Biochemist: The site on this target, a histidine phosphatase family protein from Oceanospirillales, mixes acidic side chains with leucines and aromatic rings. How does an antibody Fv cover the greasy parts without stripping water from carboxylates it cannot pair with?

The target is: MKQLLILRHAKSSWSHPELSDFDRPLNARGQRTAPKMAALVHEHFPDLSLILSSPARRAKETAQAVARRFGGQPHLELEPDLYHADALQIRHCLAGCDERHPCVMLVGHNPGLEECISELDGDFCDPLPTAGLVVLECAIEQWRELGDEDSGRGSVHVTALYLPRQQFPDL

The starting Fv is: VH: EVKLQESGGGLVQPGGSLKLSCATSGFTFSNFNFYWVRQTPEKRLEWVAYINDKSKIIYYPDTVKGRFTISRDNAKNTLYLQMSRLKSEDTAMYYCARHRPRIGMDYWGQGTTVTVSS VL: DIVLTQSPSSLSASLGDTITITCHASQNDDAWMSWYQQKPGNIPKLLIYKNSKLYTGVPSRFSGSGSGTGFTLTISSLQPEDIATYYCQQRFVFTITFGGGTKLEIK

Computed backbone of the complex, before any changes:
């Protein structure tokens, strides 16, 4: 049994037109939301051991907020293949996780995150907003099983969805 | 069996153009990202182009940006490199390489030689 | 841009020796080091990825170590088939940098 946490990066700034998409930072709201979601993750998922993140600044900043909340215990890996990854590339990155990690977080971008979640759990079709967190329980023995074309069907289920506006309505 | 085979190399004058092809078999081409890497006569290895599985992410080093264009045809399982305004320093063996996420360039083609000389 | 400096540029050793090749990165990007082997007349082949993991089919006499800016490839019990040029390589996002290579000859 493996646990997968999918976190969409927090809200980013569009006020710096000189910056590339890769370099866009979190905006003020994203800067406030990321630590709040990090605290939620720490409270509910204390056994988190690995964070895989897109290296794009907005995703990296979101992932770093989670790592800081845990005091650096989960290993944070920047994975270039997650930058604007589609569902298949996301599954390949997950399939490459060290099998010793029972709980893994992935921080990335839409539409690939929503597509990946829908492929893994065919009954899930909810939108995933910035800083939204989806919890998946995976009835698998090894992460590499997520890389197979037939993998995840019937074995992976969304068990929780944490939305920042519902969790922190005053932000 | 994973196979990559480049073609289209040859002798060309400075300022000329060539289009390289990389034919592939033995794996699902559309699932992978690719690099073009060249090896100079001095045996230096240099990256020259990157393309992701859906052609939405494409990058070049400054040395070839604006002169080289990477593309792919997923229906034909083929990667391409269009080279324009070739210079003598572009003389090299050109390899295509499959990029496997979290591993690296695990399979390389046999290479095709490009010689830019007057 | 990261510059990878390999040392030595060439090396001559005897069968059965243990040798090390170093690769120095000009800055620490927390990037993974990979090592490639290119035998004479052949294409490059992946040996080691993620600093120390052996790629499929690579003999256990090859090992990689290091972190930050200093990395090593170690080859123990040198065999005749180990005659090659060895390259280190790092990836930052989509860009790739190779070291200049180390040519290994066996006496």
């Amino acid at each position: 049994m493996k646990q997968l946490l999918i976190l969409r990066h927090a809200k980013s700034s569009w006020s710096h037109p000189e910056l590339s998409d890769f370099d866009r930072p979190l905006n003020a709201r994203g800067q406030r939301t990321a630590p709040k979601m990090a605290a939620l993750v720490h409270e509910h998922f204390p056994d988190l051991s690995l964070i895989l993140s897109s290296p794009a600044r907005r995703a990296k900043e979101t992932a770093q907020a989670v790592a800081r909340r845990f005091g650096g215990q989960p290993h944070l890996e920047l994975e270039p293949d997650l930058y604007h990854a589609d569902a298949l590339q996301i599954r390949h990155c997950l399939a490459g996780c060290d099998e010793r990690h029972p709980c893994v977080m992935l921080v990335g971008h839409n539409p690939g995150l929503e597509e990946c979640i829908s492929e893994l759990d065919g009954d899930f079709c909810d939108p995933l907003p910035t800083a939204g967190l989806v919890v998946l329980e995976c009835a698998i023995e090894q992460w590499r099983e997520l890389g197979d074309e037939d993998s995840g069907r019937g074995s992976v289920h969304v068990t929780a969805l944490y939305l920042p506006r519902q969790q922190f309505p005053d932000l | 069996e994973v196979k990559l085979q480049e073609s289209g190399g040859g002798l060309v004058q400075p300022g000329g153009s060539l289009k390289l092809s990389c034919a592939t078999s033995g794996f699902t081409f559309s699932n992978f990202n690719f690099y073009w890497v060249r090896q100079t006569p001095e045996k230096r290895l240099e990256w020259v182009a990157y393309i992701n599985d859906k052609s939405k992410i494409i990058y070049y080093p400054d040395t070839v940006k604006g002169r080289f264009t990477i593309s792919r045809d997923n229906a034909k399982n083929t990667l391409y490199l269009q080279m324009s305004r070739l210079k003598s320093e572009d003389t090299a063996m050109y390899y295509c390489a499959r990029h496997r996420p979290r591993i690296g360039m695990d399979y390389w083609g046999q290479g095709t030689t490009v010689t830019v000389s007057s | 841009d990261i510059v990878l400096t390999q040392s030595p540029s060439s090396l001559s050793a005897s069968l059965g020796d243990t040798i090390t090749i170093t690769c120095h990165a000009s800055q620490n990007d927390d990037a993974w080091m990979s090592w490639y082997q290119q035998k004479p007349g052949n294409i490059p082949k992946l040996l080691i990825y993620k600093n120390s993991k052996l790629y499929t089919g690579v003999p256990s006499r090859f090992s990689g170590s290091g972190s930050g800016t200093g990395f090593t490839l170690t080859i123990s019990s040198l065999q005749p088939e180990d005659i090659a040029t060895y390259y280190c390589q790092q990836r930052f996002v989509f860009t790739i940098t190779f070291g200049g290579g180390t040519k290994l000859e066996i006496k």

Structural biologist: All the structures and binding effects I describe are computed predictions, not measurements. Numbering runs sequentially along each chain, and I mark the antibody's residues as heavy or light.

Biochemist: The starting design is our baseline. Tell me plainly whether heavy D53H helps or harms binding.

Structural biologist: Neither, really, in the prediction. Heavy Asp53, in CDR-H2, rests against target Gln89 and sits near the like charge of Asp86. Histidine hydrogen-bonds to that aspartate and also reaches target Leu88. However, heavy Lys54 stops packing against target Asp86, and heavy His99 loses its hydrogen bond to target Asp81, which may cancel the gain.

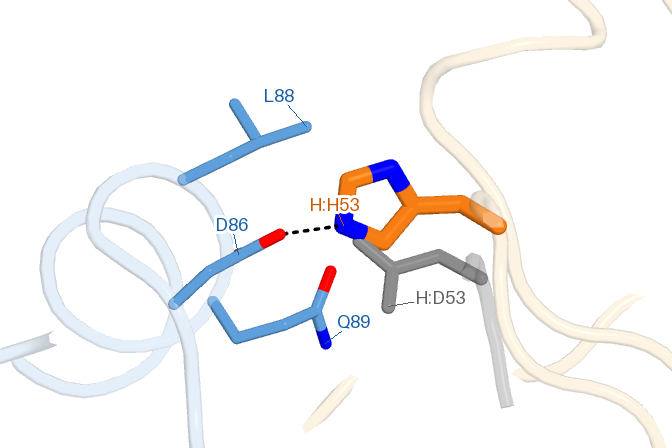
Heavy D53H, with the old side chain gray, the new one orange, and target Asp86, Leu88 and Gln89 blue. These views use one predicted model apiece and draw its polar contacts as dashes; the text counts only contacts that most of the models share.

Biochemist: Can you tell me whether heavy N31Y improves or worsens binding?

Structural biologist: Neither; it is predicted to be about neutral. Heavy Asn31, in CDR-H1, touches target Leu88. The larger tyrosine also lies against target His92 and hydrogen-bonds to Glu149, but heavy Arg102 loses its salt bridge to target Glu79. The baseline stays.

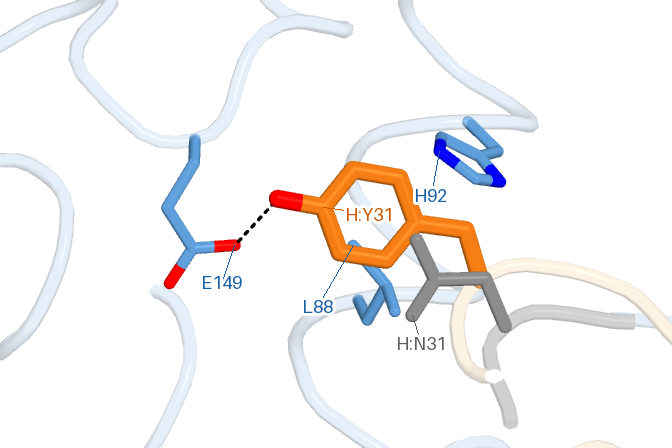
Heavy N31Y with target Leu88, His92 and Glu149.

Biochemist: Does the light V93D variant enhance binding?

Structural biologist: No, it sharply reduces predicted binding. Light Val93, in CDR-L3, leans on target Phe22. With aspartate the complex cannot be placed reliably, so I can only infer that a charge is unwelcome beside that ring.

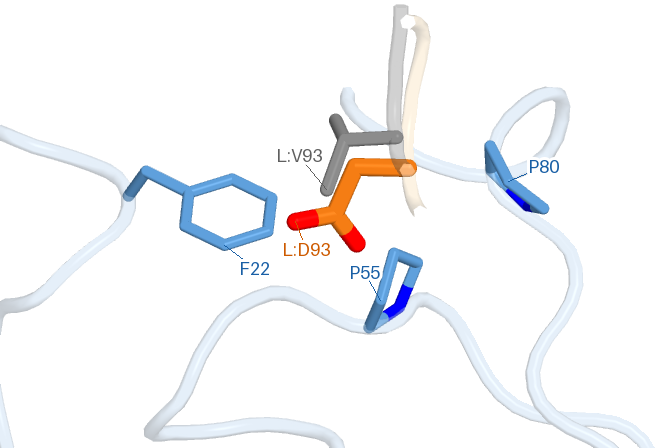
Light V93D with target Phe22, Pro55 and Pro80.

Biochemist: Does heavy N31R+D53F+R102S help or harm?

Structural biologist: It harms modelled binding badly. Heavy Arg102, in CDR-H3, lies across target Leu52, Glu79, Cys93 and Gly96, pairing its charge with Glu77 and Glu79. Serine is too short to span that surface. That is a plausible cause, but there is no dependable structure, and the substitutions near target Leu88 and Gln89 could share the blame.

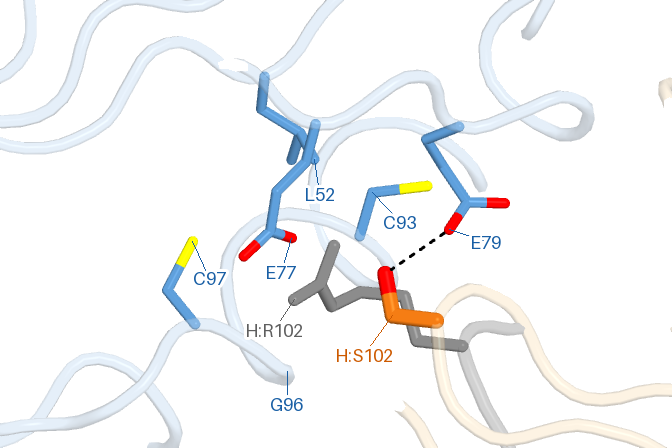
Heavy R102S with target Leu52, Glu77, Glu79, Cys93 and Gly96.

Biochemist: Does heavy N31D+Y59G+R102N improve or worsen binding?

Structural biologist: It worsens predicted binding greatly, again leaving no trustworthy arrangement. Asparagine lacks arginine's reach, and heavy Asp31 brings negative charge to an acidic site. Heavy Tyr59 has no consistent target contact, though glycine could loosen the backbone there. This trial cannot separate those effects.

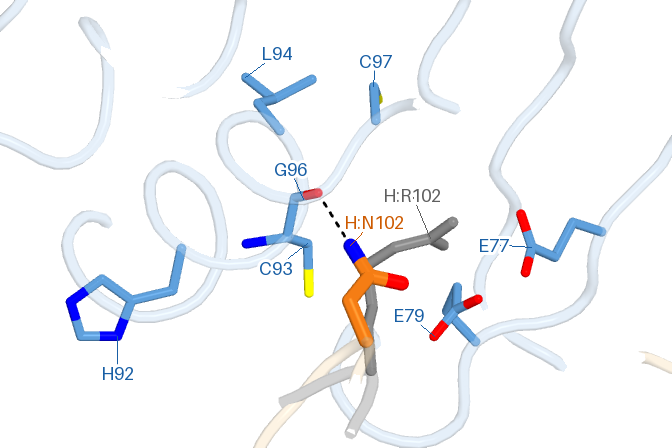
Heavy R102N with target Glu77, Glu79, Cys93 and Gly96.

Biochemist: Does heavy D53L enhance binding?

Structural biologist: No, computed binding is essentially unaltered. Leucine removes the like charge near target Asp86 and settles against Leu88 and Gln89. Heavy Asn31 gains contact with target His92, while heavy Tyr50 replaces heavy His99 in hydrogen-bonding to target Asp81. Relieving the repulsion seems insufficient in this baseline.

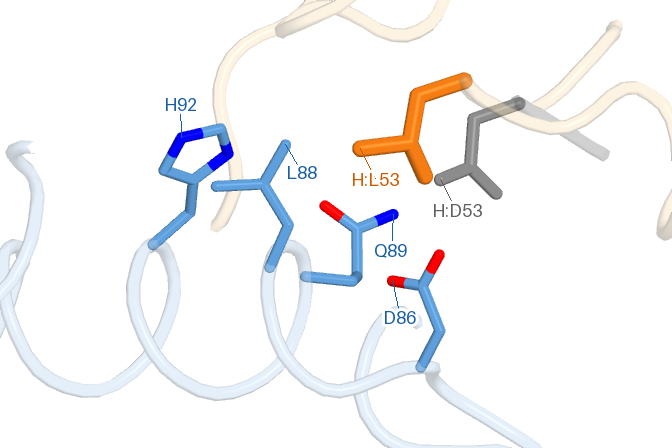
Heavy D53L with target Asp86, Leu88, Gln89 and His92.

Biochemist: Tell me whether light V93W helps or harms.

Structural biologist: It harms predicted binding severely. Tryptophan is hydrophobic like valine, yet no convincing bound structure emerges. Since aspartate also fails, I suspect the space beside target Phe22 suits something both small and nonpolar.

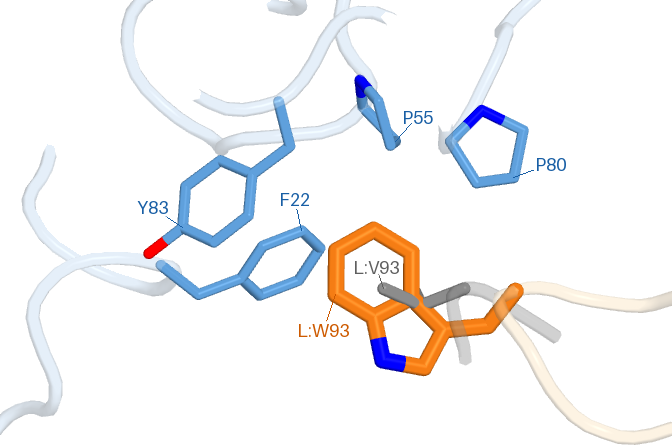
Light V93W with target Phe22, Pro55, Pro80 and Tyr83.

Biochemist: Can you tell me whether light F94L improves or worsens binding?

Structural biologist: It worsens it in the model. Light Phe94 packs against target Tyr83, whereas leucine finds no lasting contact, and heavy Arg102 rearranges its hydrogen bonds. The broad aromatic ring probably meets the tyrosine in a way that leucine cannot.

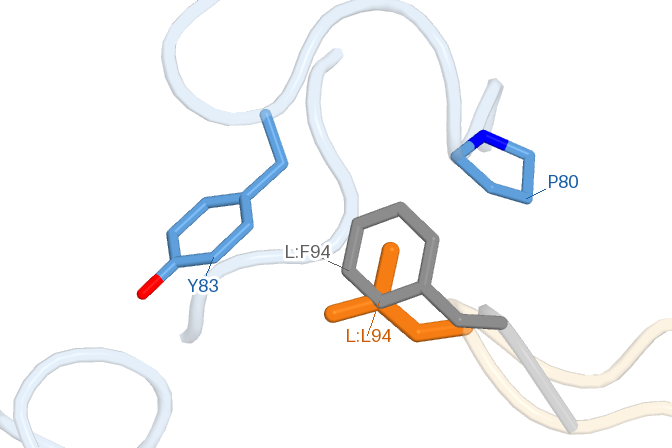
Light F94L with target Pro80 and Tyr83.

Biochemist: Does heavy N31Y + heavy P101A + light W32H enhance binding?

Structural biologist: Yes, it enhances predicted binding and becomes the baseline. Heavy Tyr31 again reaches target His92 and Glu149. Heavy Ala101 keeps proline's contact with target His92 but gives up Asp81, which now packs against heavy His99 and forms a backbone hydrogen bond with heavy Arg102. Light His32 only grazes target Glu77, where tryptophan rests against it, and light Lys50 gains a salt bridge to target Glu79.

The smaller residues may let their neighbours approach the acids. The tyrosine alone looks neutral, so the others seem to matter, but I cannot credit either individually.

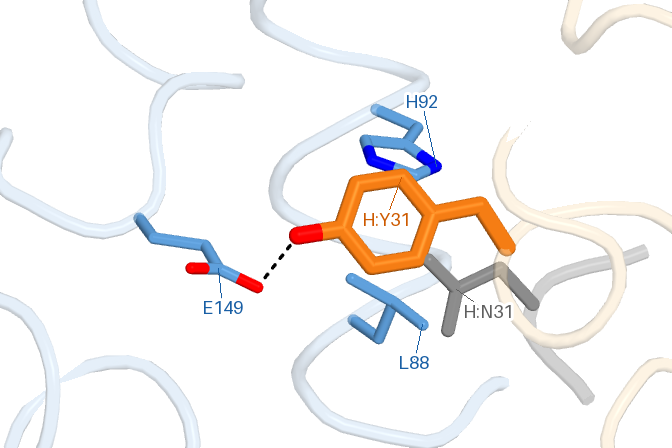
Heavy N31Y with target Leu88, His92 and Glu149.

Biochemist: On that baseline, does heavy R102H help or harm?

Structural biologist: It harms computed binding greatly. Histidine still touches target Leu52 and Cys93, but trades the salt bridges to Glu77 and Glu79, and the packing against Glu79, for a hydrogen bond to the latter. Heavy Tyr31 and Ala101 also lose hold of target His92. A short, rigid ring may fit poorly enough to disturb its neighbours.

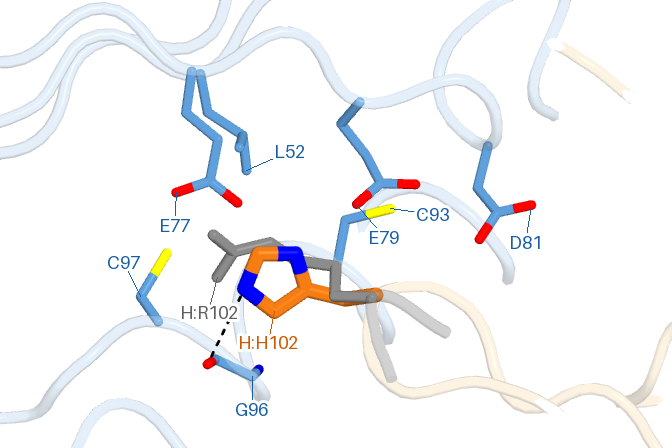
Heavy R102H with target Leu52, Glu77, Glu79, Asp81 and Cys93.

Biochemist: Does heavy R102M improve or worsen binding?

Structural biologist: It improves predicted binding and is carried forward. Methionine gives up arginine's salt bridges but covers target Leu52, Glu79, Cys93 and Gly96, and the backbone hydrogen bond with Asp81 survives. Elsewhere, light Asp30 meets target Leu78 and light Phe92 meets target Phe22, while some contacts, including light Val93 with target Pro55, disappear. I infer that heavy position 102 needs a long, flexible chain that packs well more than it needs a charge.

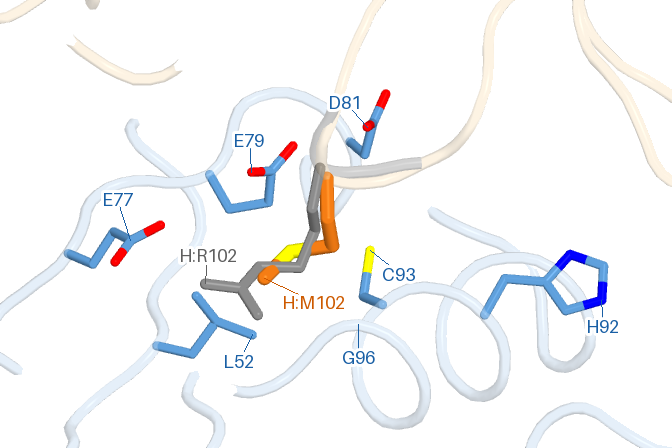
Heavy R102M with target Leu52, Glu79, Asp81, Cys93 and Gly96.

Biochemist: Does heavy D53H enhance binding on this baseline?

Structural biologist: Yes, it enhances modelled binding, and it joins the baseline. Histidine exchanges aspartate's contacts with target Gln89 for packing against Asp86 and Leu88, and a hydrogen bond to Asp86 replaces the repulsion. Heavy Tyr31 loses a backbone hydrogen bond with target Gln89. The first trial's losses at heavy Lys54 and His99 do not recur, which may explain why the same substitution now pays.

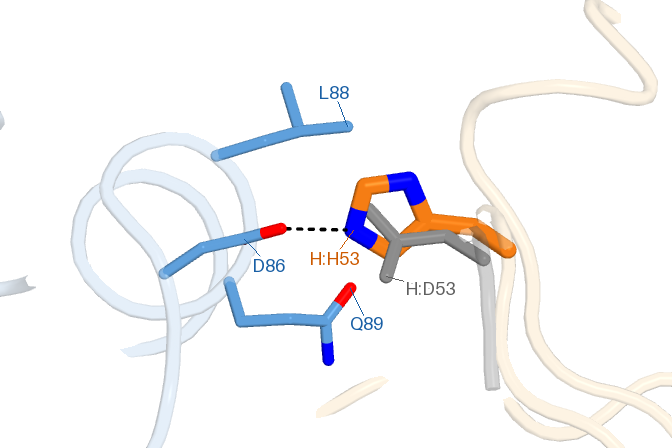
Heavy D53H with target Asp86, Leu88 and Gln89.

Biochemist: Tell me plainly whether heavy Y31R + heavy K54R + light D30R helps or harms.

Structural biologist: It harms, and the predicted loss is large. Heavy Arg31 gains a salt bridge to target Glu149 but loses tyrosine's packing against His92. Heavy Arg54 simply preserves the bridge to target Asp86. Light Arg30 forfeits aspartate's salt bridge to target Lys60 and its contact with Leu78, only brushing Gln64. Added positive charge apparently cannot replace those specific pairings, though no substitution is isolated here.

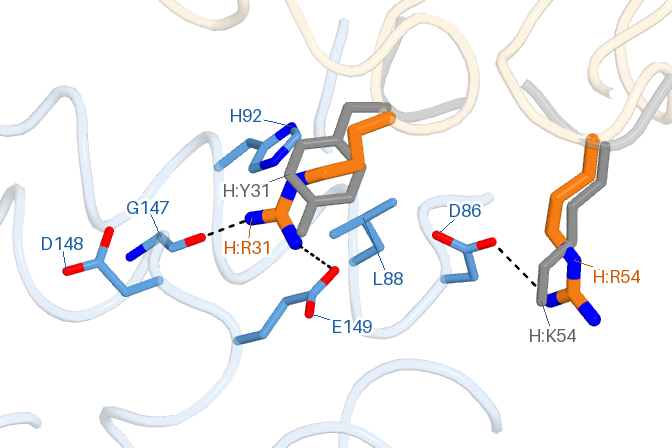
Heavy Y31R+K54R with target Asp86, Leu88, His92, Gly147 and Glu149.

Biochemist: Can you tell me whether heavy A101D improves or worsens binding?

Structural biologist: It worsens predicted binding drastically, with no reliable placement of the antibody. Heavy Ala101 sits against target His92, near Asp81. A carboxylate there would probably be partly buried and repelled by that acid.

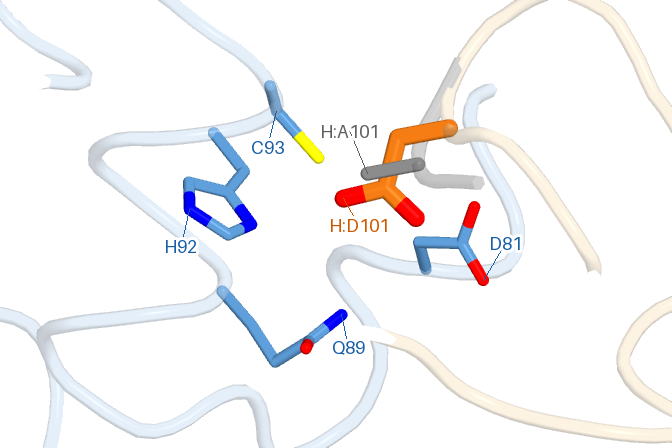
Heavy A101D with target Asp81, Gln89, His92 and Cys93.

Biochemist: Which design comes out best?

Structural biologist: The one carrying heavy N31Y+D53H+P101A+R102M and light W32H. It is predicted to bind far better than the start, with a confidently modelled interface.

Its sequence is: VH: EVKLQESGGGLVQPGGSLKLSCATSGFTFSYFNFYWVRQTPEKRLEWVAYINHKSKIIYYPDTVKGRFTISRDNAKNTLYLQMSRLKSEDTAMYYCARHRAMIGMDYWGQGTTVTVSS VL: DIVLTQSPSSLSASLGDTITITCHASQNDDAHMSWYQQKPGNIPKLLIYKNSKLYTGVPSRFSGSGSGTGFTLTISSLQPEDIATYYCQQRFVFTITFGGGTKLEIK

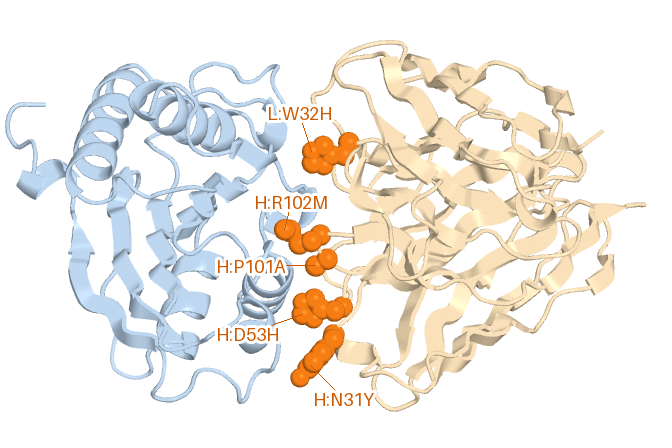
The final complex, with the target pale blue, the antibody pale orange, and side chains that differ from the start as orange spheres.

Biochemist: So what does this target want from a binder?

Structural biologist: The predictions favor close packing, with polar partners placed at particular charges. At heavy 102 they favor flexible methionine across target Leu52 and Cys93. Small, uncharged heavy Ala101 and aromatic heavy Tyr31 meet target His92. Compact light Val93 and aromatic light Phe92 and Phe94 cover target Phe22 and Tyr83.

Among the charges, target Asp86 pairs with heavy His53 and Lys54, and target Asp81 with heavy His99 and light Arg91. Target Glu77 and Glu79 pair with light Lys50, and target Lys60 with light Asp30.

The predictions disfavor acid at heavy 101, acid or bulk at light 93, losing the ring at light 94, and shorter polar residues at heavy 102. They also give no support to adding arginines wholesale just because the site is acidic.